# Fitting a minibinder to the loops of adenosylcobinamide amidohydrolase

How does a small helical protein grip a surface made mostly of loops? This site on adenosylcobinamide amidohydrolase mixes greasy side chains with polar and charged groups, and a binder must compensate for the water it strips from any polar atom it covers. Every structure and binding effect described here is inferred by computation, not observed in an experiment.

The target sequence: MTPSRPDRMIDAPEPIVGGPDEGSAMGSPGTRLPRQRGELLTRQEEGLGLHHLVWRLGPGWRACSSAVLGGGIGPRAWILNAQVPGGYPRLDPERHLAEIAAAEALDGSGAGLMTAADVTAYTAADDGGVTATVTSGLGVRGWAAVPAEGSALPQPPGTVNIVVTLPVALSDAAMVNAVATATEAKVQALLDAGLDCSGTPTDAVCVAAPDPGGHPGEPFAGPRSVWGARLARAVHRAVLESALRQA

The starting binder, 93 residues long: SRLFKAILGAGLWLNDLLRGLGVSEEEKDELPKKNAEAENAAENFLEFMYKHYKKNGLSKKEFAEQMKALAKFMEKEDREEFLKILKEFVKKQ

Computed backbone of the complex, before any changes:
């Protein structure tokens, strides 16, 4: 049985080499990247080698996220998830992410996330055309609804950043629903890994999908909708794998 | 200062708090400049934060609880010093 569209591709690129210069069988190295998968890159900051993941989505995409830079819902041509040092000393993370994006020649609006976790240890999973990519540092973890007098000893810093890319457009409500579904799947995966927690204090989720334009988009992304179920499974698998490596 | 560096050690947690309080980029730029070498950096930081808590309609109790949460990121010696300063600051408000 063949799907009517490739599960991993969204608006175009067949598994051929990139863009206008793709007429040849030999695509250009480093210029053709899977839209739904992050490209792992390196940078130097003050003598320290750090890594980041980049998604070059291009025009016609939007995201719904809790990202530090470009959070909320709207058009986003790229996503960046950047490793920073633990004990991050700057107070301008949006500017910092914009600097990294500029160095990578990322044009237009984007969504930027930060993590102190080892970005080279990212995990990724696919399900029915949905891709989830996860970076996690689980040294400091817990439940969202701590008692008012509760305390956590936040050493070392932790975060779980989740990037989900879908091949179909979602309505505004479904974009928000997708973030909720991803969060639920994250918690399920952490519990399945044997961790008594819902995440860390600084977790973020970014859901990206084609912009519906003037069309309504898929109306649902809850865990029992077609796209929500695929999303939940992809996130669950990526988070579970990440958590088991660190447990 | 050592204590200001310890405050910044809350890292992304502190950055999220500042963003949630609506602290401007200009104010965030000036905070390290004023406090990098100041002996009273912790007091200056608490004044800055309390101003923003009041601006957001948040209580003195909420301010104190969040500064205690920030202190949990510090090494024991720094944490104890910061908490003493916090206690005196709250008494004066």
């Amino acid at each position: 049985m063949t799907p009517s569209r490739p599960d991993r591709m969204i608006d175009a690129p067949e598994p051929i080499v990139g863009g206008p210069d793709e007429g040849s069988a030999m695509g250009s190295p480093g210029t053709r990247l899977p839209r739904q998968r992050g490209e792992l890159l390196t940078r130097q900051e003050e003598g320290l080698g750090l890594h980041h993941l980049v998604w070059r989505l291009g025009p016609g995409w939007r995201a719904c996220s809790s990202a530090v830079l470009g959070g909320g819902i709207g058009p986003r041509a790229w996503i960046l998830n950047a490793q920073v040092p633990g004990g991050y000393p700057r107070l301008d993370p949006e500017r910092h992410l914009a600097e990294i994006a500029a160095a990578e020649a990322l044009d237009g609006s984007g969504a930027g996330l930060m993590t102190a976790a080892d970005v080279t240890a990212y995990t990724a999973a696919d399900d029915g055309g949905v891709t989830a990519t996860v970076t996690s540092g689980l040294g400091v973890r817990g439940w969202a609804a701590v008692p008012a007098e509760g305390s956590a000893l936040p050493q070392p810093p932790g975060t779980v950043n989740i990037v989900v890319t879908l091949p179909v457009a979602l309505s505004d409500a479904a974009m928000v629903n997708a973030v909720a579904t991803a969060t639920e799947a994250k918690v399920q995966a952490l519990l399945d890994a044997g961790l008594d927690c819902s995440g860390t204090p600084t977790d973020a989720v970014c859901v990206a999908a084609p912009d519906p334009g003037g069309h309504p988009g898929e109306p649902f992304a809850g865990p029992r909708s077609v796209w929500g179920a695929r999303l939940a499974r992809a996130v669950h698998r990526a988070v579970l794998e990440s958590a088991l490596r660190q447990a | 200062s050592r204590l200001f560096k310890a405050i910044l050690g809350a890292g992304l947690w502190l950055n999220d708090l500042l963003r949630g309080l609506g602290v401007s980029e200009e104010e965030k730029d000036e905070l390290p400049k004023k406090n990098a070498e100041a002996e009273n950096a912790a007091e200056n930081f608490l004044e800055f934060m309390y101003k923003h808590y009041k601006k957001n309609g948040l209580s003195k109790k909420e301010f104190a609880e969040q500064m205690k949460a920030l202190a949990k990121f510090m090494e024991k010696e720094d944490r104890e010093e910061f908490l003493k300063i916090l206690k005196e600051f709250v008494k004066k408000q």

All replacements are in the binder. Each mutant is made from the best design so far, the baseline, and compared with it. The starting design has no reliable placement on the target, so its residues have no contacts to describe.

## Binder helix 2 and the loop before it

We begin with glycine 11 to alanine, in a loop. Does this mutant gain or lose predicted affinity? It loses affinity, and the baseline stands. Its placement remains uncertain, so contacts cannot explain the loss.

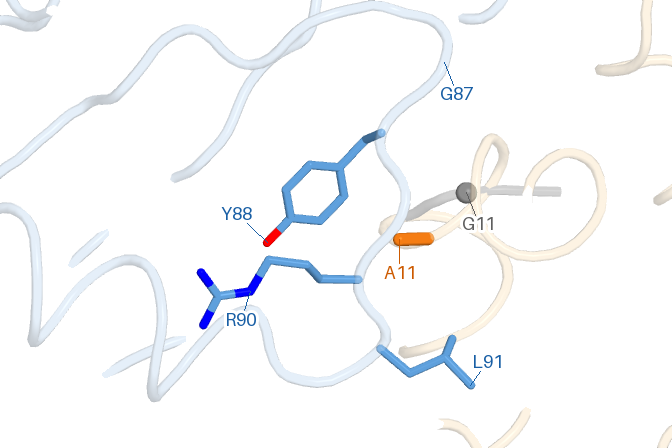
Glycine 11 to alanine, with the old side chain in gray, the new one in orange, and target Gly87, Tyr88, Arg90 and Leu91 in blue. Dashes in these pictures mark polar contacts in a single prediction; the text goes by what most predictions agree on, which may be fewer bonds.

Is predicted binding gained or reduced with asparagine 15 to tryptophan, in helix 2? Reduced, so Asn15 stays. Tryptophan offers a broad surface to bury, but the binder still finds no definite seat.

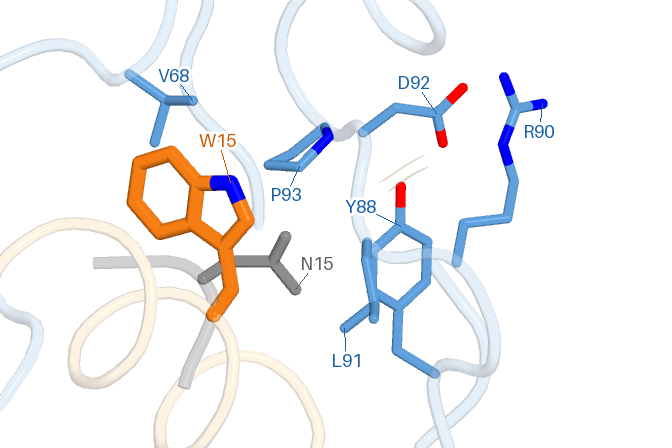
Asparagine 15 to tryptophan, with target Val68, Tyr88 and Arg90 through Pro93.

Next door is leucine 14 to tyrosine. Would dropping this mutant from the panel mean missing a better binder? No, predicted binding declines, and it can go. Without a dependable model of the complex, the cause is unknown.

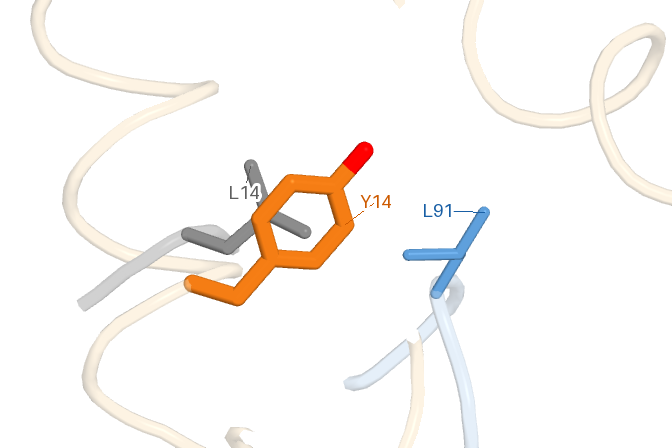
Leucine 14 to tyrosine, with target Leu91.

Now combine leucine 8 to lysine, in helix 1, with leucine 14 to methionine and asparagine 15 to glutamate. Would the set be worth keeping? No, computed binding declines. The binder remains unplaced, and no single replacement can be blamed.

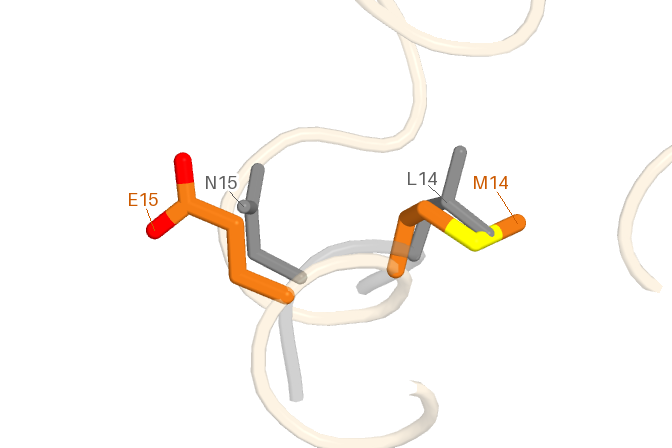
Asparagine 15 to glutamate and leucine 14 to methionine, with the old binder overlaid on the new pose and no target residue near enough to draw.

Aspartate 16 to alanine removes a charge from helix 2. Is this mutant worse at binding than the baseline? No, it is predicted to be about equivalent. Its placement is still unresolved, and it is not adopted.

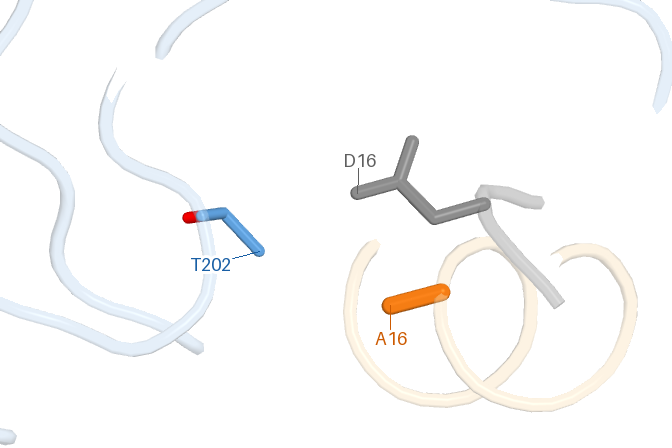
Aspartate 16 to alanine, with target Thr202.

## Across binder helices 2, 3 and 5

Take leucine 31 to phenylalanine and proline 32 to valine, in helix 3, with lysine 72 to phenylalanine, in helix 5. Does this mutant bind less well than the baseline? Yes, less well in the prediction, and it is set aside. The added hydrophobic surface yields no clear binding arrangement.

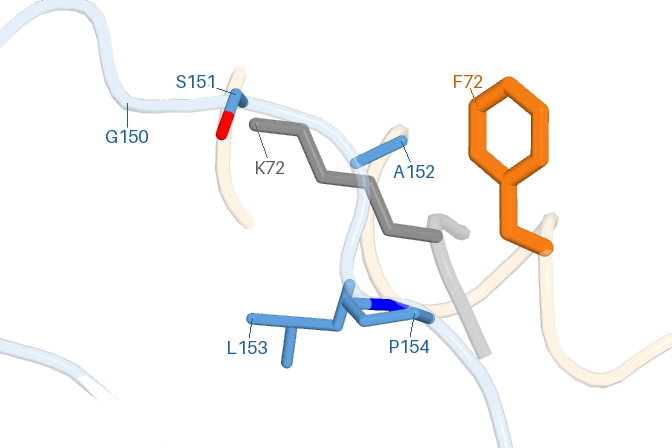
Lysine 72 to phenylalanine, with target Gly150 through Pro154.

Another mutant joins tryptophan 13 to alanine in helix 2, glutamate 65 to aspartate in helix 5, and phenylalanine 73 to asparagine in a loop. Does it gain or lose predicted affinity? It gains affinity and becomes the baseline.

The binder now has a credible position. Its Ala13 rests against target Pro157, its Asn73 meets target Gln155, and its Asp65 grazes target Glu149 and Ala152. Shedding two bulky aromatic groups may let this target loop approach, but the three replacements arrive together and must share the credit.

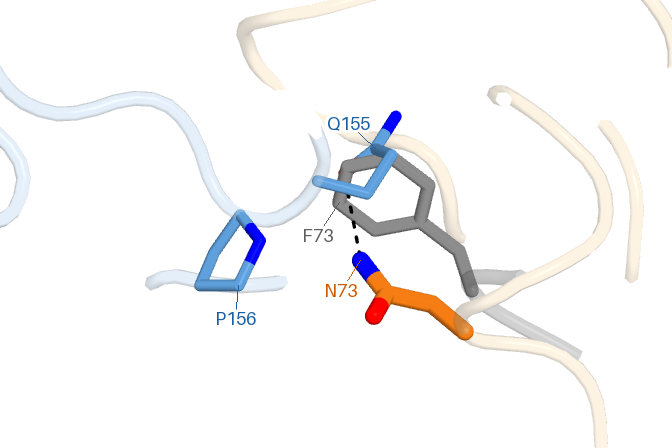
Phenylalanine 73 to asparagine, with target Gln155 and Pro156 and the old binder overlaid on the new pose.

Binder Leu12 nestles among target Val84, Tyr88, Met114 and Ala116, while binder Leu17 brushes target Leu153 and binder Asp65 makes the light contacts just described. Is predicted binding gained or reduced with leucine 12 to phenylalanine and leucine 17 to alanine, both in helix 2, plus aspartate 65 to serine? Greatly reduced, and the baseline holds. The defined placement disappears. A rigid ring may crowd the hydrophobic cluster, though the other replacements could also be responsible.

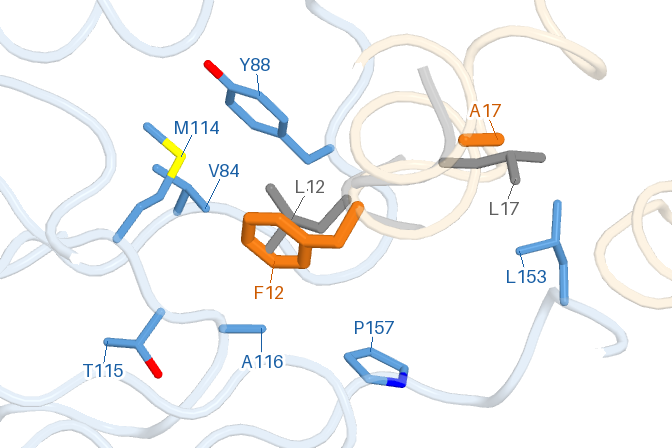
Leucine 12 to phenylalanine and leucine 17 to alanine, with target residues including Val84, Tyr88, Met114, Ala116 and Leu153.

Binder Gln66, in helix 5, lies against target Ala152 and Leu153 and hydrogen-bonds to the latter's backbone. Would skipping glutamine 66 to histidine mean missing a better binder? No, predicted binding declines, so Gln66 stays. The mutant cannot be placed reliably. Histidine can form hydrogen bonds too, but its ring probably cannot reproduce the geometry of glutamine's flexible amide.

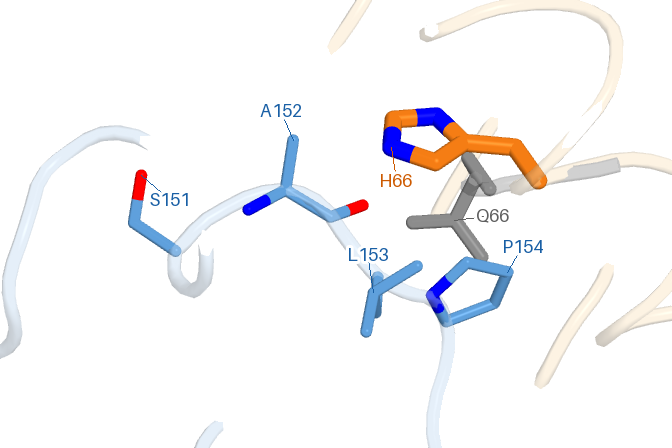
Glutamine 66 to histidine, with target Ser151 through Pro154.

Binder Asn15 contacts target Tyr88, Leu91 and Pro93 and hydrogen-bonds to the backbone of target Arg90. Binder Lys28, in helix 3, skims target Leu91, and binder Asn73 meets target Gln155. Would asparagine 15 to serine, lysine 28 to phenylalanine and asparagine 73 to leucine be worth adopting together? No, computed binding falls sharply, and the binder loses its seat. Serine may be too short for the backbone bond, and leucine may suit a polar neighbor poorly, but neither idea is tested alone.

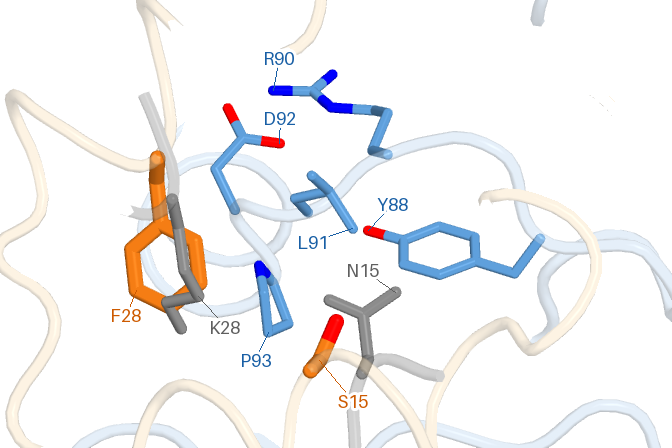
Asparagine 15 to serine and lysine 28 to phenylalanine, with target Tyr88 and Arg90 through Pro93.

Consider leucine 17 to asparagine, lysine 28 to glutamate and, in helix 5, glutamate 62 to asparagine. The old residues only graze the target: the first at Leu153, the second at Leu91, the third at Ala148 and Ser151. Is this mutant worse at binding than the baseline? Yes, it is predicted to be far worse and is discarded. No trustworthy placement survives, which such light contacts hardly explain. One possibility is that Leu17 supports the binder's own fold.

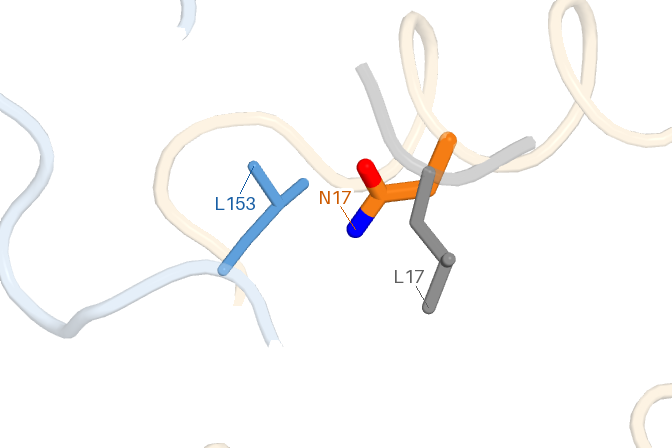
Leucine 17 to asparagine, with target Leu153 and the mutant overlaid on the baseline's pose.

Binder Lys61, in helix 5, has no lasting contact with the target. Does lysine 61 to arginine make the design bind less well? No, it is expected to bind about as well, and the baseline is unchanged. Arginine keeps the positive charge and likewise finds no regular partner, which probably explains the tie.

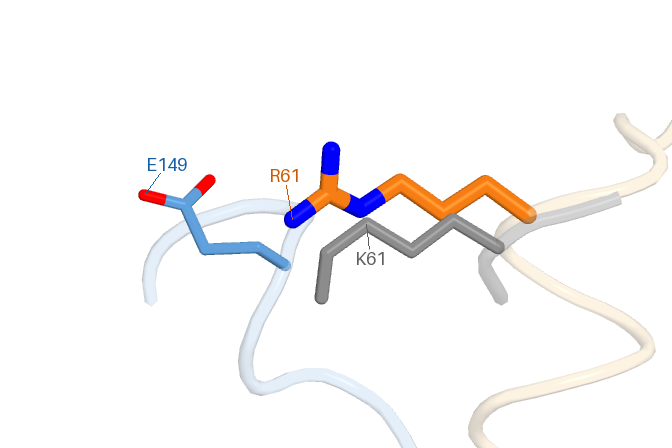
Lysine 61 to arginine, with target Glu149.

## Around target Leu91 and Thr202

Binder Leu14 leans on target Leu91. Does leucine 14 to arginine gain or lose predicted affinity? It loses a great deal, so Leu14 stays. The binder's position becomes uncertain, plausibly because a charged group disrupts a greasy contact. Tyrosine here also fares poorly in the starting design, as does the combination containing methionine, suggesting that leucine's shape matters too.

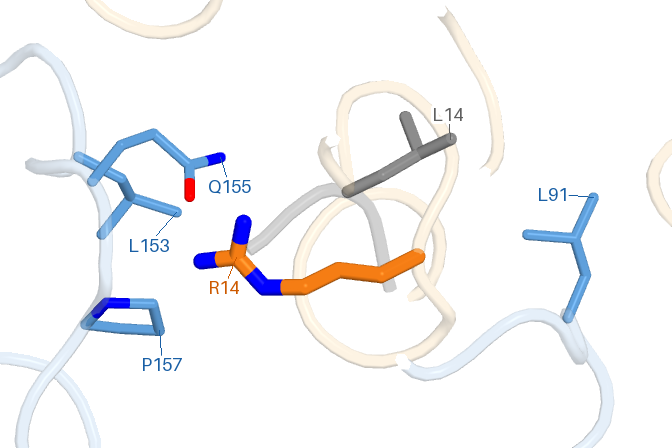
Leucine 14 to arginine, with target Leu91, Leu153, Gln155 and Pro157 and the mutant overlaid on the baseline's pose.

In the current baseline, binder Asp16 presses against target Thr202. Is predicted binding gained or reduced with aspartate 16 to alanine? Gained, by a large margin, and this mutant becomes the baseline.

Ala16 only brushes target Leu153 and Thr202, but contacts appear nearby: binder Leu12 reaches target Pro157, and binder Ala13 reaches target Gln155. Removing a carboxylate that is costly to bury may let helix 2 settle more snugly. The same replacement makes little difference in the starting design, presumably because there is no settled interface to refine.

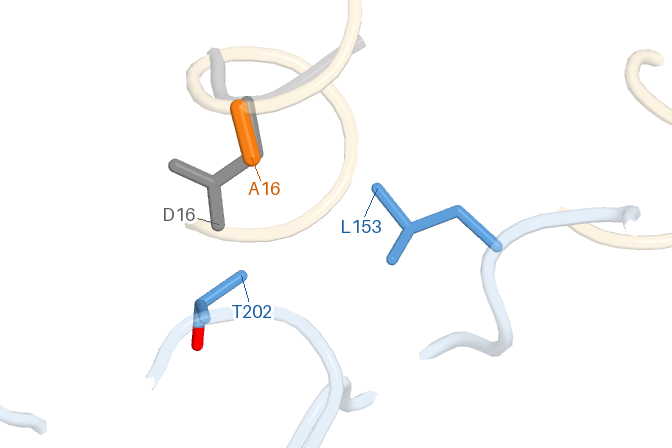
Aspartate 16 to alanine, with target Leu153 and Thr202.

Binder Glu25, in helix 3, sits near another negative charge, target Glu94. Would leaving out glutamate 25 to glutamine mean missing a better binder? Yes, it is predicted to bind better, and it becomes the baseline.

Gln25 hydrogen-bonds to the backbone of target Leu91 and lies against target Asp92, although binder Leu18 loses its contact with that leucine. A neutral amide of similar size likely relieves the repulsion while supplying a hydrogen-bond donor that glutamate lacks.

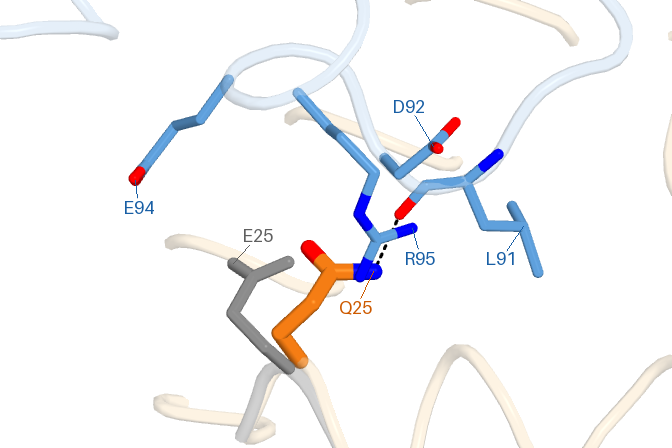
Glutamate 25 to glutamine, with target Leu91, Asp92, Glu94 and Arg95.

## Beside target Ala152

Binder Ala69, in helix 5, lightly touches target Ala152, Leu153 and Gln155. Would alanine 69 to tyrosine be worth keeping? No, predicted binding declines. Tyr69 lies against target Ala152 and Pro154, but no longer touches the other two. Its bulk may hinder the loop's fit against the helix.

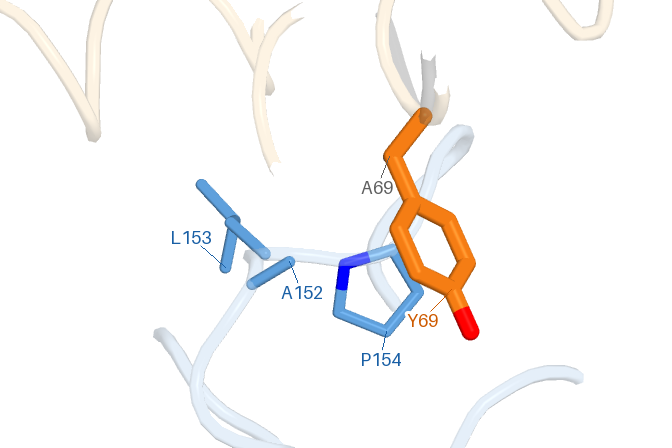
Alanine 69 to tyrosine, with target Ala152, Leu153 and Pro154.

## The whole interface

The best design carries tryptophan 13 to alanine, aspartate 16 to alanine, glutamate 25 to glutamine, glutamate 65 to aspartate and phenylalanine 73 to asparagine. Its interface is modelled with confidence, and it is predicted to bind far better than the start.

Its sequence: SRLFKAILGAGLALNALLRGLGVSQEEKDELPKKNAEAENAAENFLEFMYKHYKKNGLSKKEFADQMKALAKNMEKEDREEFLKILKEFVKKQ

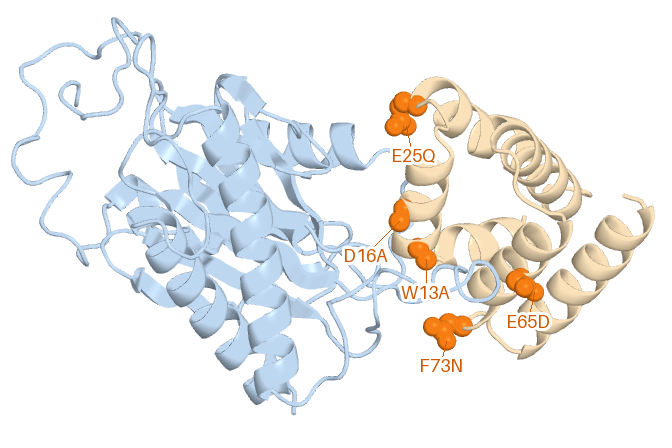
The final complex, with the target in pale blue, the binder in pale orange, and side chains that differ from the start as orange spheres.

The predictions favor a hydrophobic center. Binder Leu12 sits among target Val84, Tyr88, Met114, Thr115, Ala116 and Pro157, while binder Leu8, Leu14, Leu31 and Pro32 gather around target Leu91.

Around that center, they favor neutral amides that bond to loop backbone: binder Asn15, Gln25, Gln66 and Asn73 pair with target Arg90, Leu91, Leu153 and Gln155, respectively. The backbone of binder Gly9 and Ala10 also bonds to target Gln155, binder Arg19 bonds to the backbone of target Ser66, and binder Asp29 forms a salt bridge with target Arg95, though no mutant probes these links.

The predictions also favor small side chains at binder positions 16 and 69, and perhaps 13. They argue against negative charge at 16 or 25, arginine or tyrosine at 14, and histidine at 66. Changes at 12, 17 and 28 deserve caution, although that evidence comes only from combined replacements.